The binder in this walkthrough covers a patch of strands and loops on a secreted protein from Streptomycetaceae. A minibinder of 67 residues, it meets that surface mainly with its second helix, its second strand and the loop between them. All structures and binding outcomes here come from computation, not experiment.

Target sequence: MKLRSTLGACLGALTLVLSMTGSAQAAEGYFHYKYVDGWGQEQVVTLHDPQSGHCINLYAVGDDDGVPGYGPHNQTDTPVTVYLGANCEGASWRLKANGNPAKDTLELRSVRFGDPVG

Starting binder: QNHHYYTPKEIRRLLGLSETDYAQLKAVAEQDDDGQYFQVKAKGKTYRLIKYIRGNDVFFLVEVIGQ

The two are predicted to dock like this:
Amino acid sequence: MKLRSTLGACLGALTLVLSMTGSAQAAEGYFHYKYVDGWGQEQVVTLHDPQSGHCINLYAVGDDDGVPGYGPHNQTDTPVTVYLGANCEGASWRLKANGNPAKDTLELRSVRFGDPVG
Amino acid sequence: QNHHYYTPKEIRRLLGLSETDYAQLKAVAEQDDDGQYFQVKAKGKTYRLIKYIRGNDVFFLVEVIGQ
């Protein structure tokens, strides 16, 4: 169990919904993406310390029935693959750790954080 | 340098990309960073498109992976 070093310092309980069982690694930092809500307003969603190695279907856009999210911004220490489809399926593109915001033409419904390949 | 590099339009024709996948490939080409790989399924195979920037132009090296 490797939870003790940082658990007490973060009050952002959002990440606790994902999974706190076992030894899953987390990407440190923030991942952002945008979507247009049911009122036509642009919203920014932020994931804090997202799980690494697991497919994450993004809030409000993480199924294939709706309009995808867009403009991802990886401010974590871990590269991320963004997928156009849900369940880490469909066309994909890798964003480096701590990169600049992607342009809004880049769309996504799911992500998987993983270690760099070299 | 005229190796096996293709423009997004040529990739659309070569792979028969859907409108959705082609739009995403164009979006990837517009990104400033040199992100490692764009991957897409077409014709029953998974293709890895490695982005290459030459001046103001963007090309991709096309390879088959996993199959």

Each candidate makes substitutions in the working design, the best binder so far, and is compared with it. Every residue mentioned with a number above 67 belongs to the target, and the rest belong to the binder.

## Candidate 1

Arginine goes in place of Gln24, phenylalanine in place of Gly35 and phenylalanine in place of Lys51. From the helix, Gln24 touches Leu84 and hydrogen-bonds to Glu107's backbone. Gly35 has no steady partner, while Lys51, on the third strand, rests against Trp93. Is the result a worse binder?

Prediction: Yes, it binds far worse. The model finds no convincing placement, and the three changes cannot be separated.

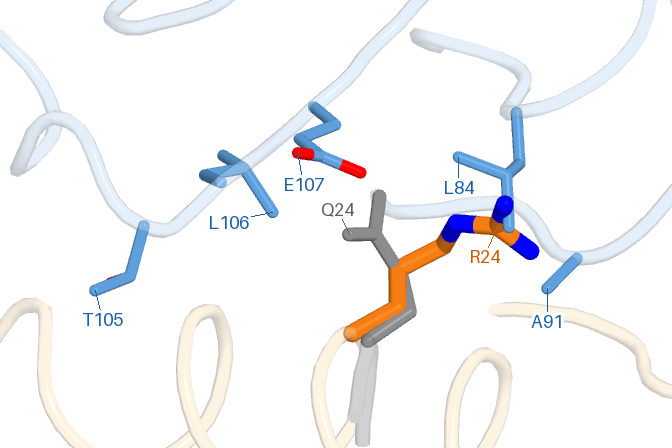
Arginine in place of Gln24, overlaid on the earlier pose near Leu84 and Glu107, with old side chains gray, new ones orange and target residues blue. The close-ups each come from a single predicted structure, whose polar contacts are dashed; the description keeps to bonds found in a majority of the models.

## Candidate 2

Next come tyrosine in place of Gln24, lysine in place of Ala27 and leucine in place of Tyr37. Gln24 meets Leu84 and Glu107, Ala27 touches Thr105 and Leu106 from the helix, and Tyr37, on the second strand, only grazes Ser92, Trp93 and Arg94. How does affinity change?

Prediction: Affinity rises, and this becomes the working design. Tyr24 keeps glutamine's contacts and adds Ala91, Ser92 and Leu106. Lys27 gives up Leu106 but forms a salt bridge with Glu107. Leu37 lies against Arg94 and Pro116, making a backbone hydrogen bond with Arg94. Broader packing and the new charge pair plausibly outweigh the lost Thr20–Leu84 and Gln31–Ala102 contacts, though no substitution earns sole credit.

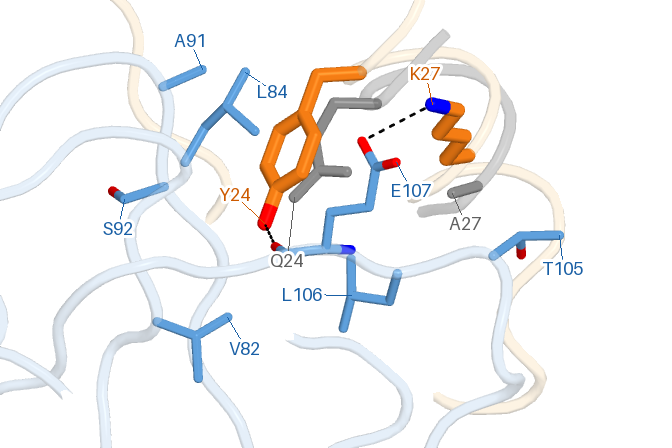
Tyrosine in place of Gln24 and lysine in place of Ala27, with Leu84, Leu106 and Glu107.

## Candidate 3

The helix residue Val28 sits against Trp93. Does isoleucine in place of Val28 make the association less stable?

Prediction: Yes, much less stable, with no reliable binding pose. Isoleucine adds just one carbon, which suggests there is little spare room here.

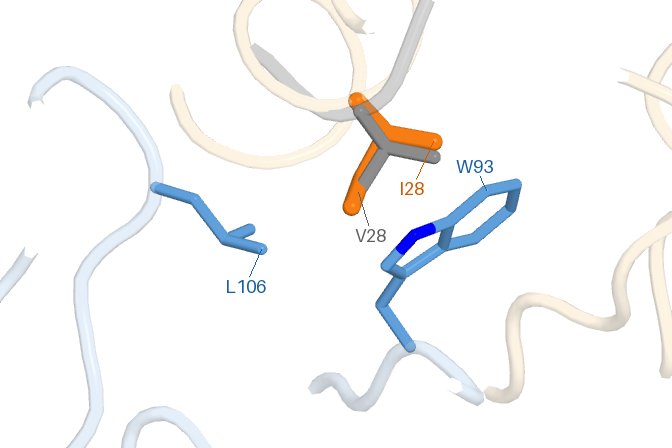
Isoleucine in place of Val28, beside Trp93 and Leu106.

## Candidate 4

At the helix's end, Glu30 hydrogen-bonds to Thr105 and, through its backbone, to Lys103. Does leucine in place of Glu30 give better affinity?

Prediction: No, far poorer affinity, and the pose becomes uncertain. Leucine's side chain cannot hydrogen-bond, so losing the link to Thr105 is a likely cause.

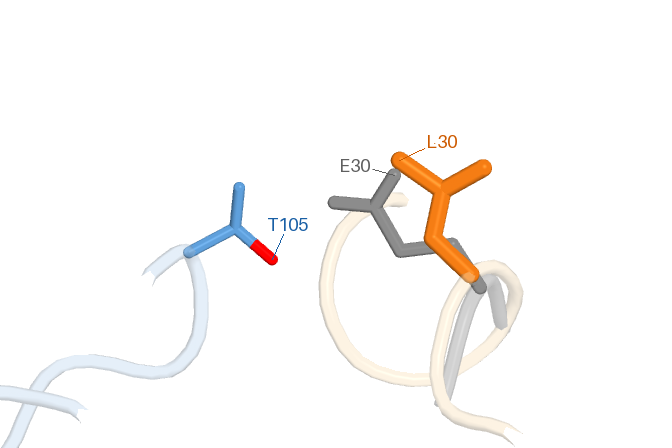
Leucine in place of Glu30, overlaid on the earlier pose beside Thr105.

## Candidate 5

This candidate has histidine in place of Tyr24, tyrosine in place of Lys27 and arginine in place of Gln39. Tyr24 spans the patch around Leu84, Lys27 pairs with Glu107, and Gln39, on the second strand, bonds backbone to backbone with Ser92. Would it bind less well?

Prediction: Yes, far less well, with no dependable pose. A shorter residue at 24 and the loss of positive charge at 27 could both contribute.

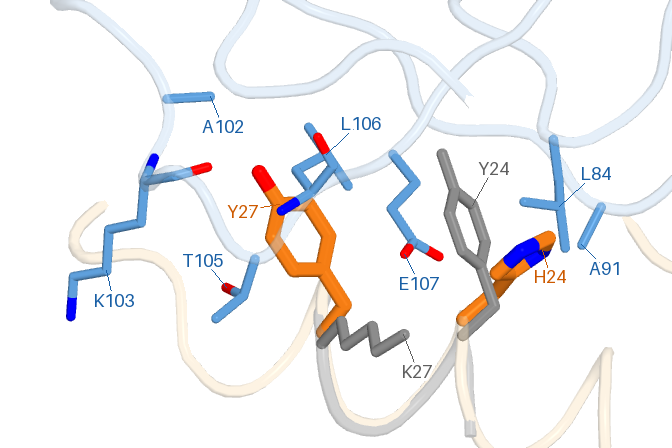
Histidine in place of Tyr24 and tyrosine in place of Lys27, overlaid on the earlier pose near Leu84 and Glu107.

## Candidate 6

Lys27 touches Thr105 and forms a salt bridge with Glu107. Does phenylalanine in place of Lys27 weaken the interaction?

Prediction: Yes, greatly, leaving the binder without a clear placement. The ring cannot pair with Glu107. Since the uncharged alanine allows a pose in the starting design, bulk probably matters too.

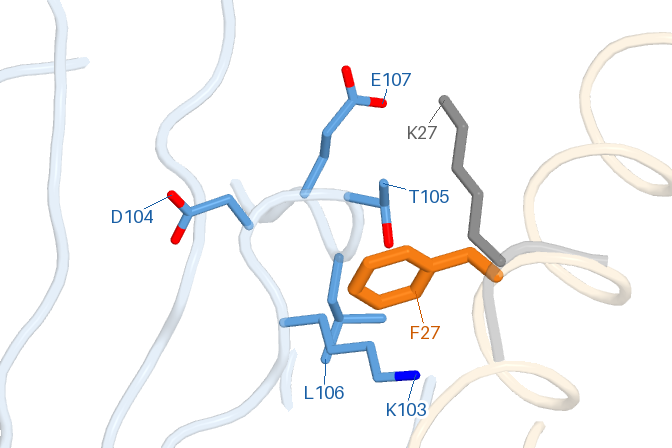
Phenylalanine in place of Lys27, overlaid on the earlier pose near Thr105 and Glu107.

## Candidate 7

Early in the second strand, Gln36 lies against Trp93 and Arg94. Does phenylalanine in place of Gln36 make a worse binder?

Prediction: Yes, it binds far worse, and no trustworthy pose emerges. A ring might seem a natural partner for tryptophan, but it may be too bulky for this spot.

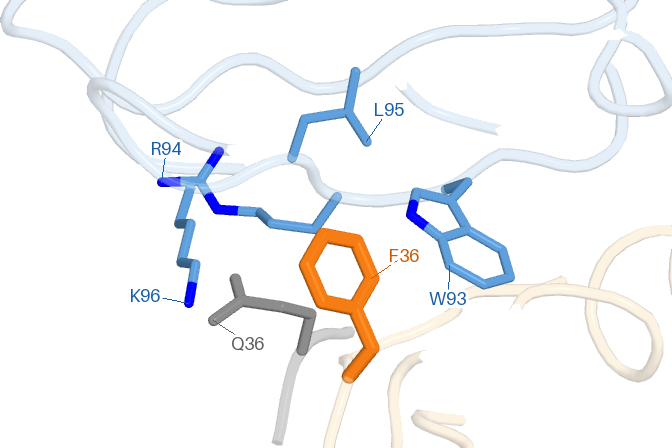
Phenylalanine in place of Gln36, beside Trp93 and Arg94.

## Candidate 8

Here glutamine goes in place of Val28, tyrosine in place of Phe38 and leucine in place of Val40. Val28 touches Trp93, and on the strand Phe38 covers Ala91 and Trp93. Val40 meets Ala91 in the starting design. What happens to affinity?

Prediction: Affinity falls steeply, and the model cannot settle on a pose. All three side chains grow and two gain polar groups, perhaps disrupting a snug hydrophobic contact.

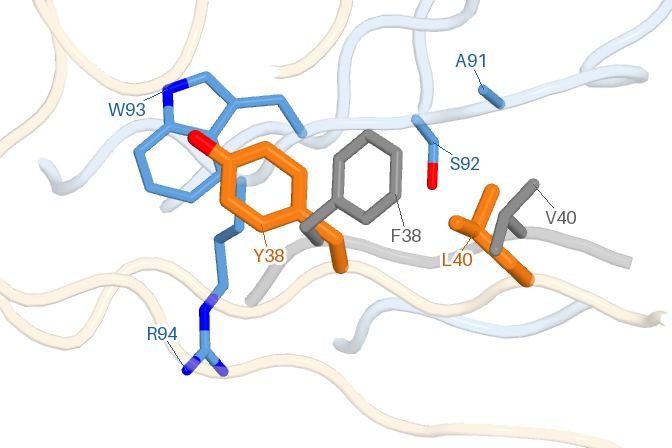
Tyrosine in place of Phe38 and leucine in place of Val40, overlaid on the earlier pose near Ala91 and Trp93.

## Candidate 9

Glutamine in place of Tyr24 and alanine in place of Lys27 restore two starting residues, alongside tyrosine in place of Gln39. Tyr24 and Lys27 both engage Glu107, and Gln39's backbone binds Ser92. Is the association less stable?

Prediction: Yes, much less stable, although the binder still docks. Gln24 and Ala27 resume their original contacts, Tyr39 keeps the backbone bond, and Thr20, Gln31 and Phe38 each gain a contact. These apparently cannot replace tyrosine's reach and the salt bridge, though Tyr39 may carry its own cost.

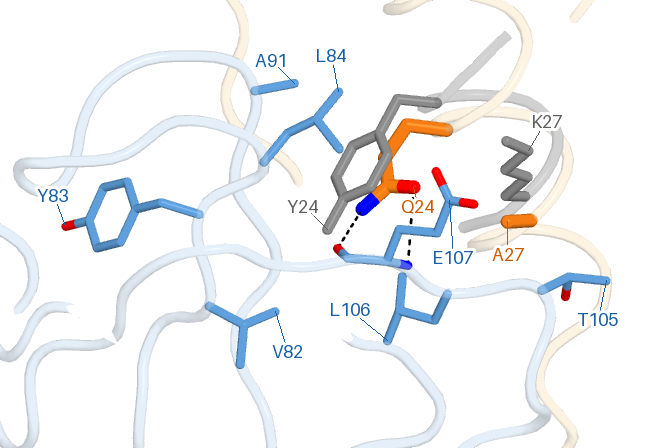
Glutamine in place of Tyr24 and alanine in place of Lys27, with Leu84, Thr105 and Glu107.

## Candidate 10

Asp21, on the helix, just brushes Ala91. Does serine in place of Asp21 give better affinity?

Prediction: No, far poorer affinity, without a credible pose. So faint a contact does not explain the loss.

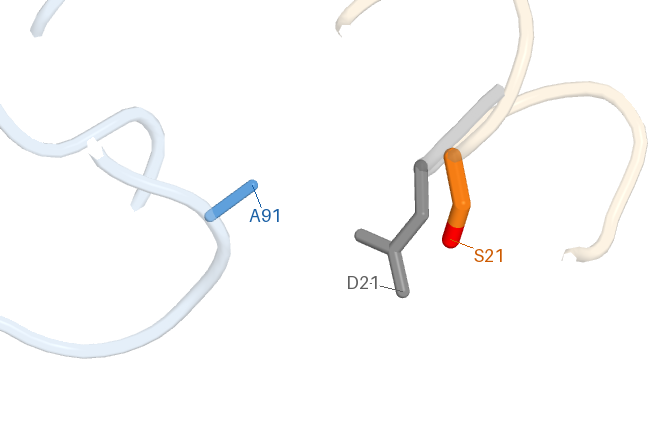
Serine in place of Asp21, overlaid on the earlier pose beside Ala91.

## Candidate 11

Now take aspartate in place of Tyr24, lysine in place of Gln36 and tryptophan in place of Phe38. Tyr24 reaches from Leu84 to Glu107, while Gln36 and Phe38 both touch Trp93. Would this variant bind less well?

Prediction: Yes, far less well, and its placement is unresolved. Aspartate brings negative charge near Glu107, lysine brings positive charge near Arg94, and tryptophan adds bulk. Any of these might be responsible.

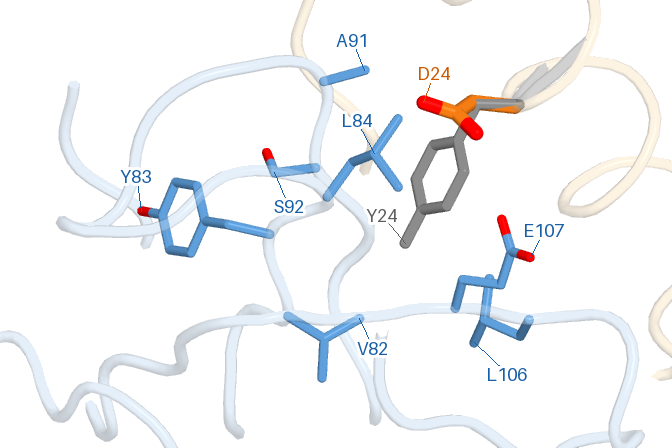
Aspartate in place of Tyr24, overlaid on the earlier pose near Leu84 and Glu107.

## Candidate 12

The substitutions are glutamate in place of Gln31, glutamine in place of Leu37 and arginine in place of Gln39. The loop residue Gln31 touches Leu106 and hydrogen-bonds to Lys103's backbone. Leu37 meets Arg94 and Pro116, and Gln39 pairs with Ser92. Do they weaken the interaction?

Prediction: Yes, severely, with no firm pose. One possible cause is that glutamate, unlike glutamine, cannot donate a hydrogen bond to a backbone carbonyl.

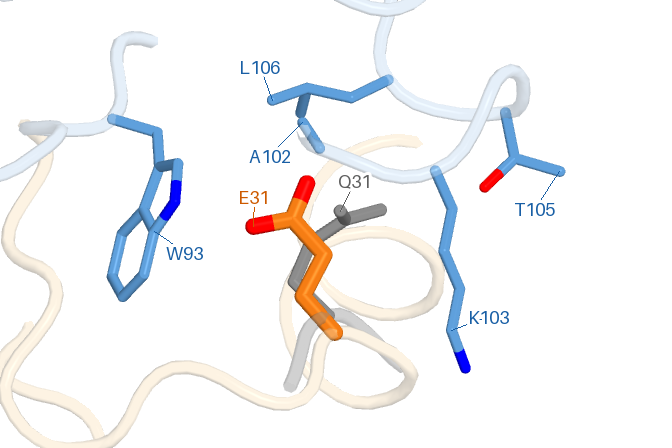
Glutamate in place of Gln31, overlaid on the earlier pose near Lys103 and Leu106.

## Candidate 13

Tyr24 contacts Leu84, Ala91, Ser92 and Leu106 and hydrogen-bonds to Glu107's backbone. Does leucine in place of Tyr24 make a worse binder?

Prediction: Yes, it binds far worse and has no convincing pose. Hydrophobicity alone seems insufficient, as leucine lacks both tyrosine's reach and its hydrogen-bonding tip.

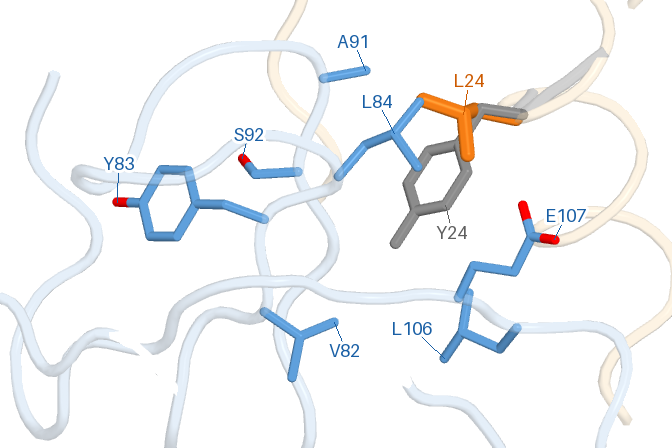
Leucine in place of Tyr24, overlaid on the earlier pose near Leu84, Leu106 and Glu107.

## Candidate 14

Phenylalanine goes in place of Tyr24, serine in place of Phe38 and glutamate in place of Lys51. Tyr24 bonds to Glu107, and the other two flank Trp93. How does affinity respond?

Prediction: Affinity drops sharply, and the pose is in doubt. Removing tyrosine's hydroxyl may matter, but so may stripping a ring from beside Trp93 or reversing the charge at 51.

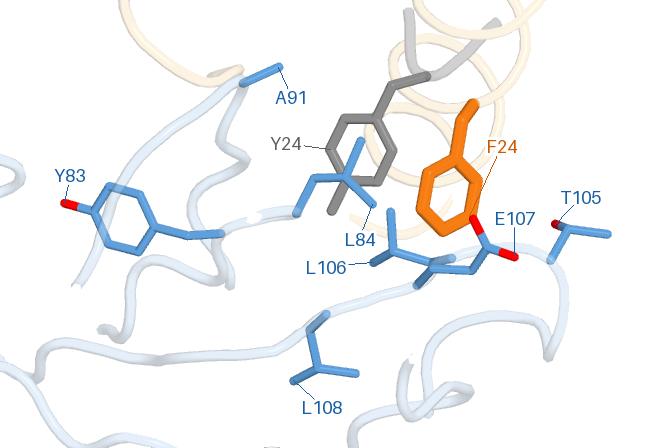
Phenylalanine in place of Tyr24, overlaid on the earlier pose near Leu84 and Glu107.

## Candidate 15

This candidate carries lysine in place of Phe38, leucine in place of Arg48 and leucine in place of Lys51. Phe38 and Lys51 touch Trp93, while Arg48, on the third strand, has no lasting target contact. Is the association less stable?

Prediction: Yes, much less stable, with no reliable placement. Putting a charge against Ala91 and Trp93 is a plausible cause, though it is not tested alone.

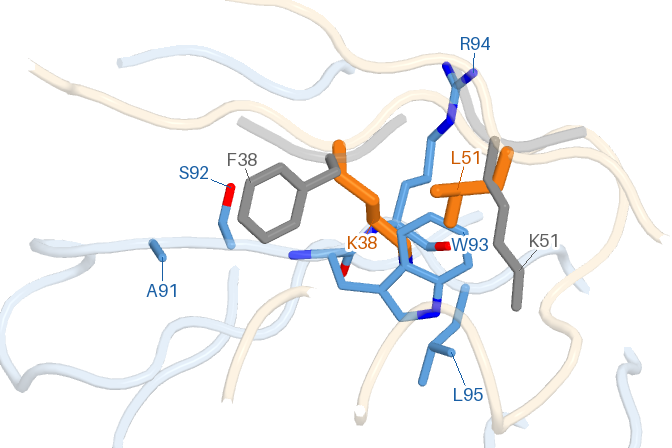
Lysine in place of Phe38 and leucine in place of Lys51, overlaid on the earlier pose near Ala91 and Trp93.

## Candidate 16

Gln36 rests on Trp93 and Arg94. Does tyrosine in place of Gln36 give better affinity?

Prediction: No, far poorer affinity, and no clear pose. Tyrosine fares like phenylalanine despite its hydroxyl, which points to the ring as the problem.

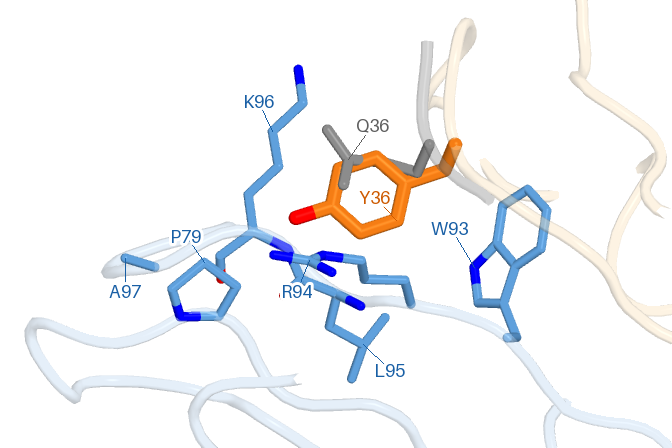
Tyrosine in place of Gln36, near Trp93, Arg94 and Lys96.

## Candidate 17

Leu37 lies against Arg94 and Pro116 and shares a backbone hydrogen bond with Arg94. Would the variant with glutamate in place of Leu37 bind less well?

Prediction: Yes, far less well, though it still docks. Glu37 keeps both contacts with Arg94 but loses Pro116, and no salt bridge appears. Hydrophobic packing seems to count for more here than a nearby opposite charge.

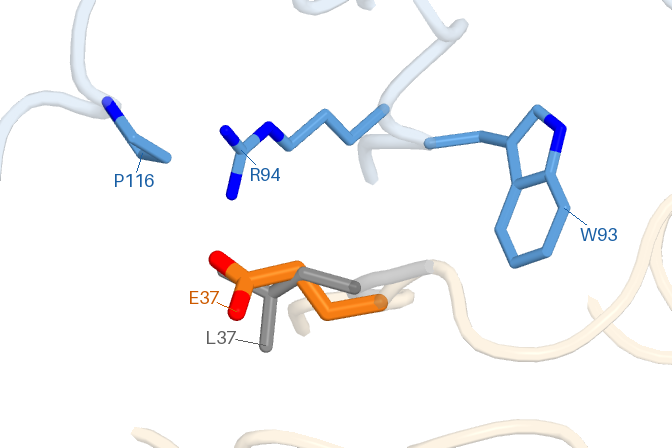
Glutamate in place of Leu37, with Arg94 and Pro116.

## Candidate 18

Gln36 sits against Trp93 and Arg94. Does serine in place of Gln36 weaken the interaction?

Prediction: No, the interaction tightens, and this becomes the working design. Ser36 still touches Trp93 and now hydrogen-bonds to Arg94's backbone, while the backbone of nearby Asp34 gains a hydrogen bond to Lys96. A small polar side chain probably lets this stretch settle closer to the target, consistent with the poor showing of both rings.

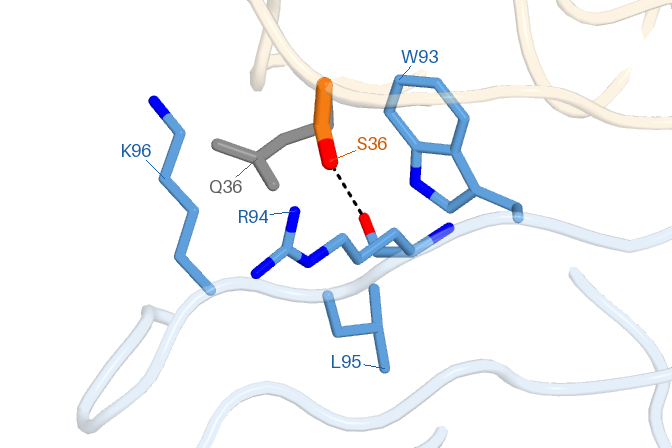
Serine in place of Gln36, with Trp93, Arg94 and Lys96.

## What the predictions favor

The best design is candidate 18, which carries Tyr24, Lys27, Ser36 and Leu37. It has a confidently modelled interface and is predicted to bind better than the starting binder.

Final binder: QNHHYYTPKEIRRLLGLSETDYAYLKKVAEQDDDGSLFQVKAKGKTYRLIKYIRGNDVFFLVEVIGQ

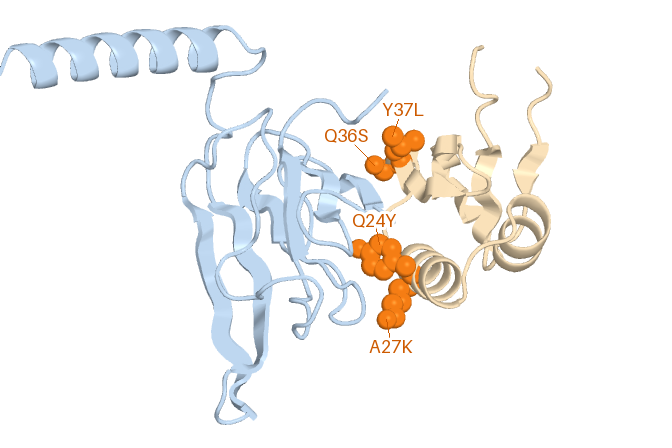
The whole final complex, with the target pale blue, the binder pale orange and side chains that differ from the start as orange spheres.

On the helix, the predictions favor tyrosine at 24, which combines broad packing with a hydrogen bond to Glu107's backbone, and lysine at 27 to pair with Glu107's charge. Position 28 suits a compact valine against Trp93. Polar Glu30, Gln31 and Asp32 hold the target loop around Lys103 and Thr105, with Asp32 forming a salt bridge to Lys103.

On the strand, they favor a small hydrogen-bonding residue at 36 and a hydrophobic one at 37 that reaches Pro116, with backbone bonds from 37 and 39 to Arg94 and Ser92. Phe38 and Lys51 complete the cover of Trp93, although neither is varied alone.

The predictions argue against rings at 27 or 36, extra bulk at 28, leucine at 24 or 30, and glutamate at 37. Even serine in place of the barely engaged Asp21 carries a large predicted cost, so a light contact is no guarantee that a position is free to change.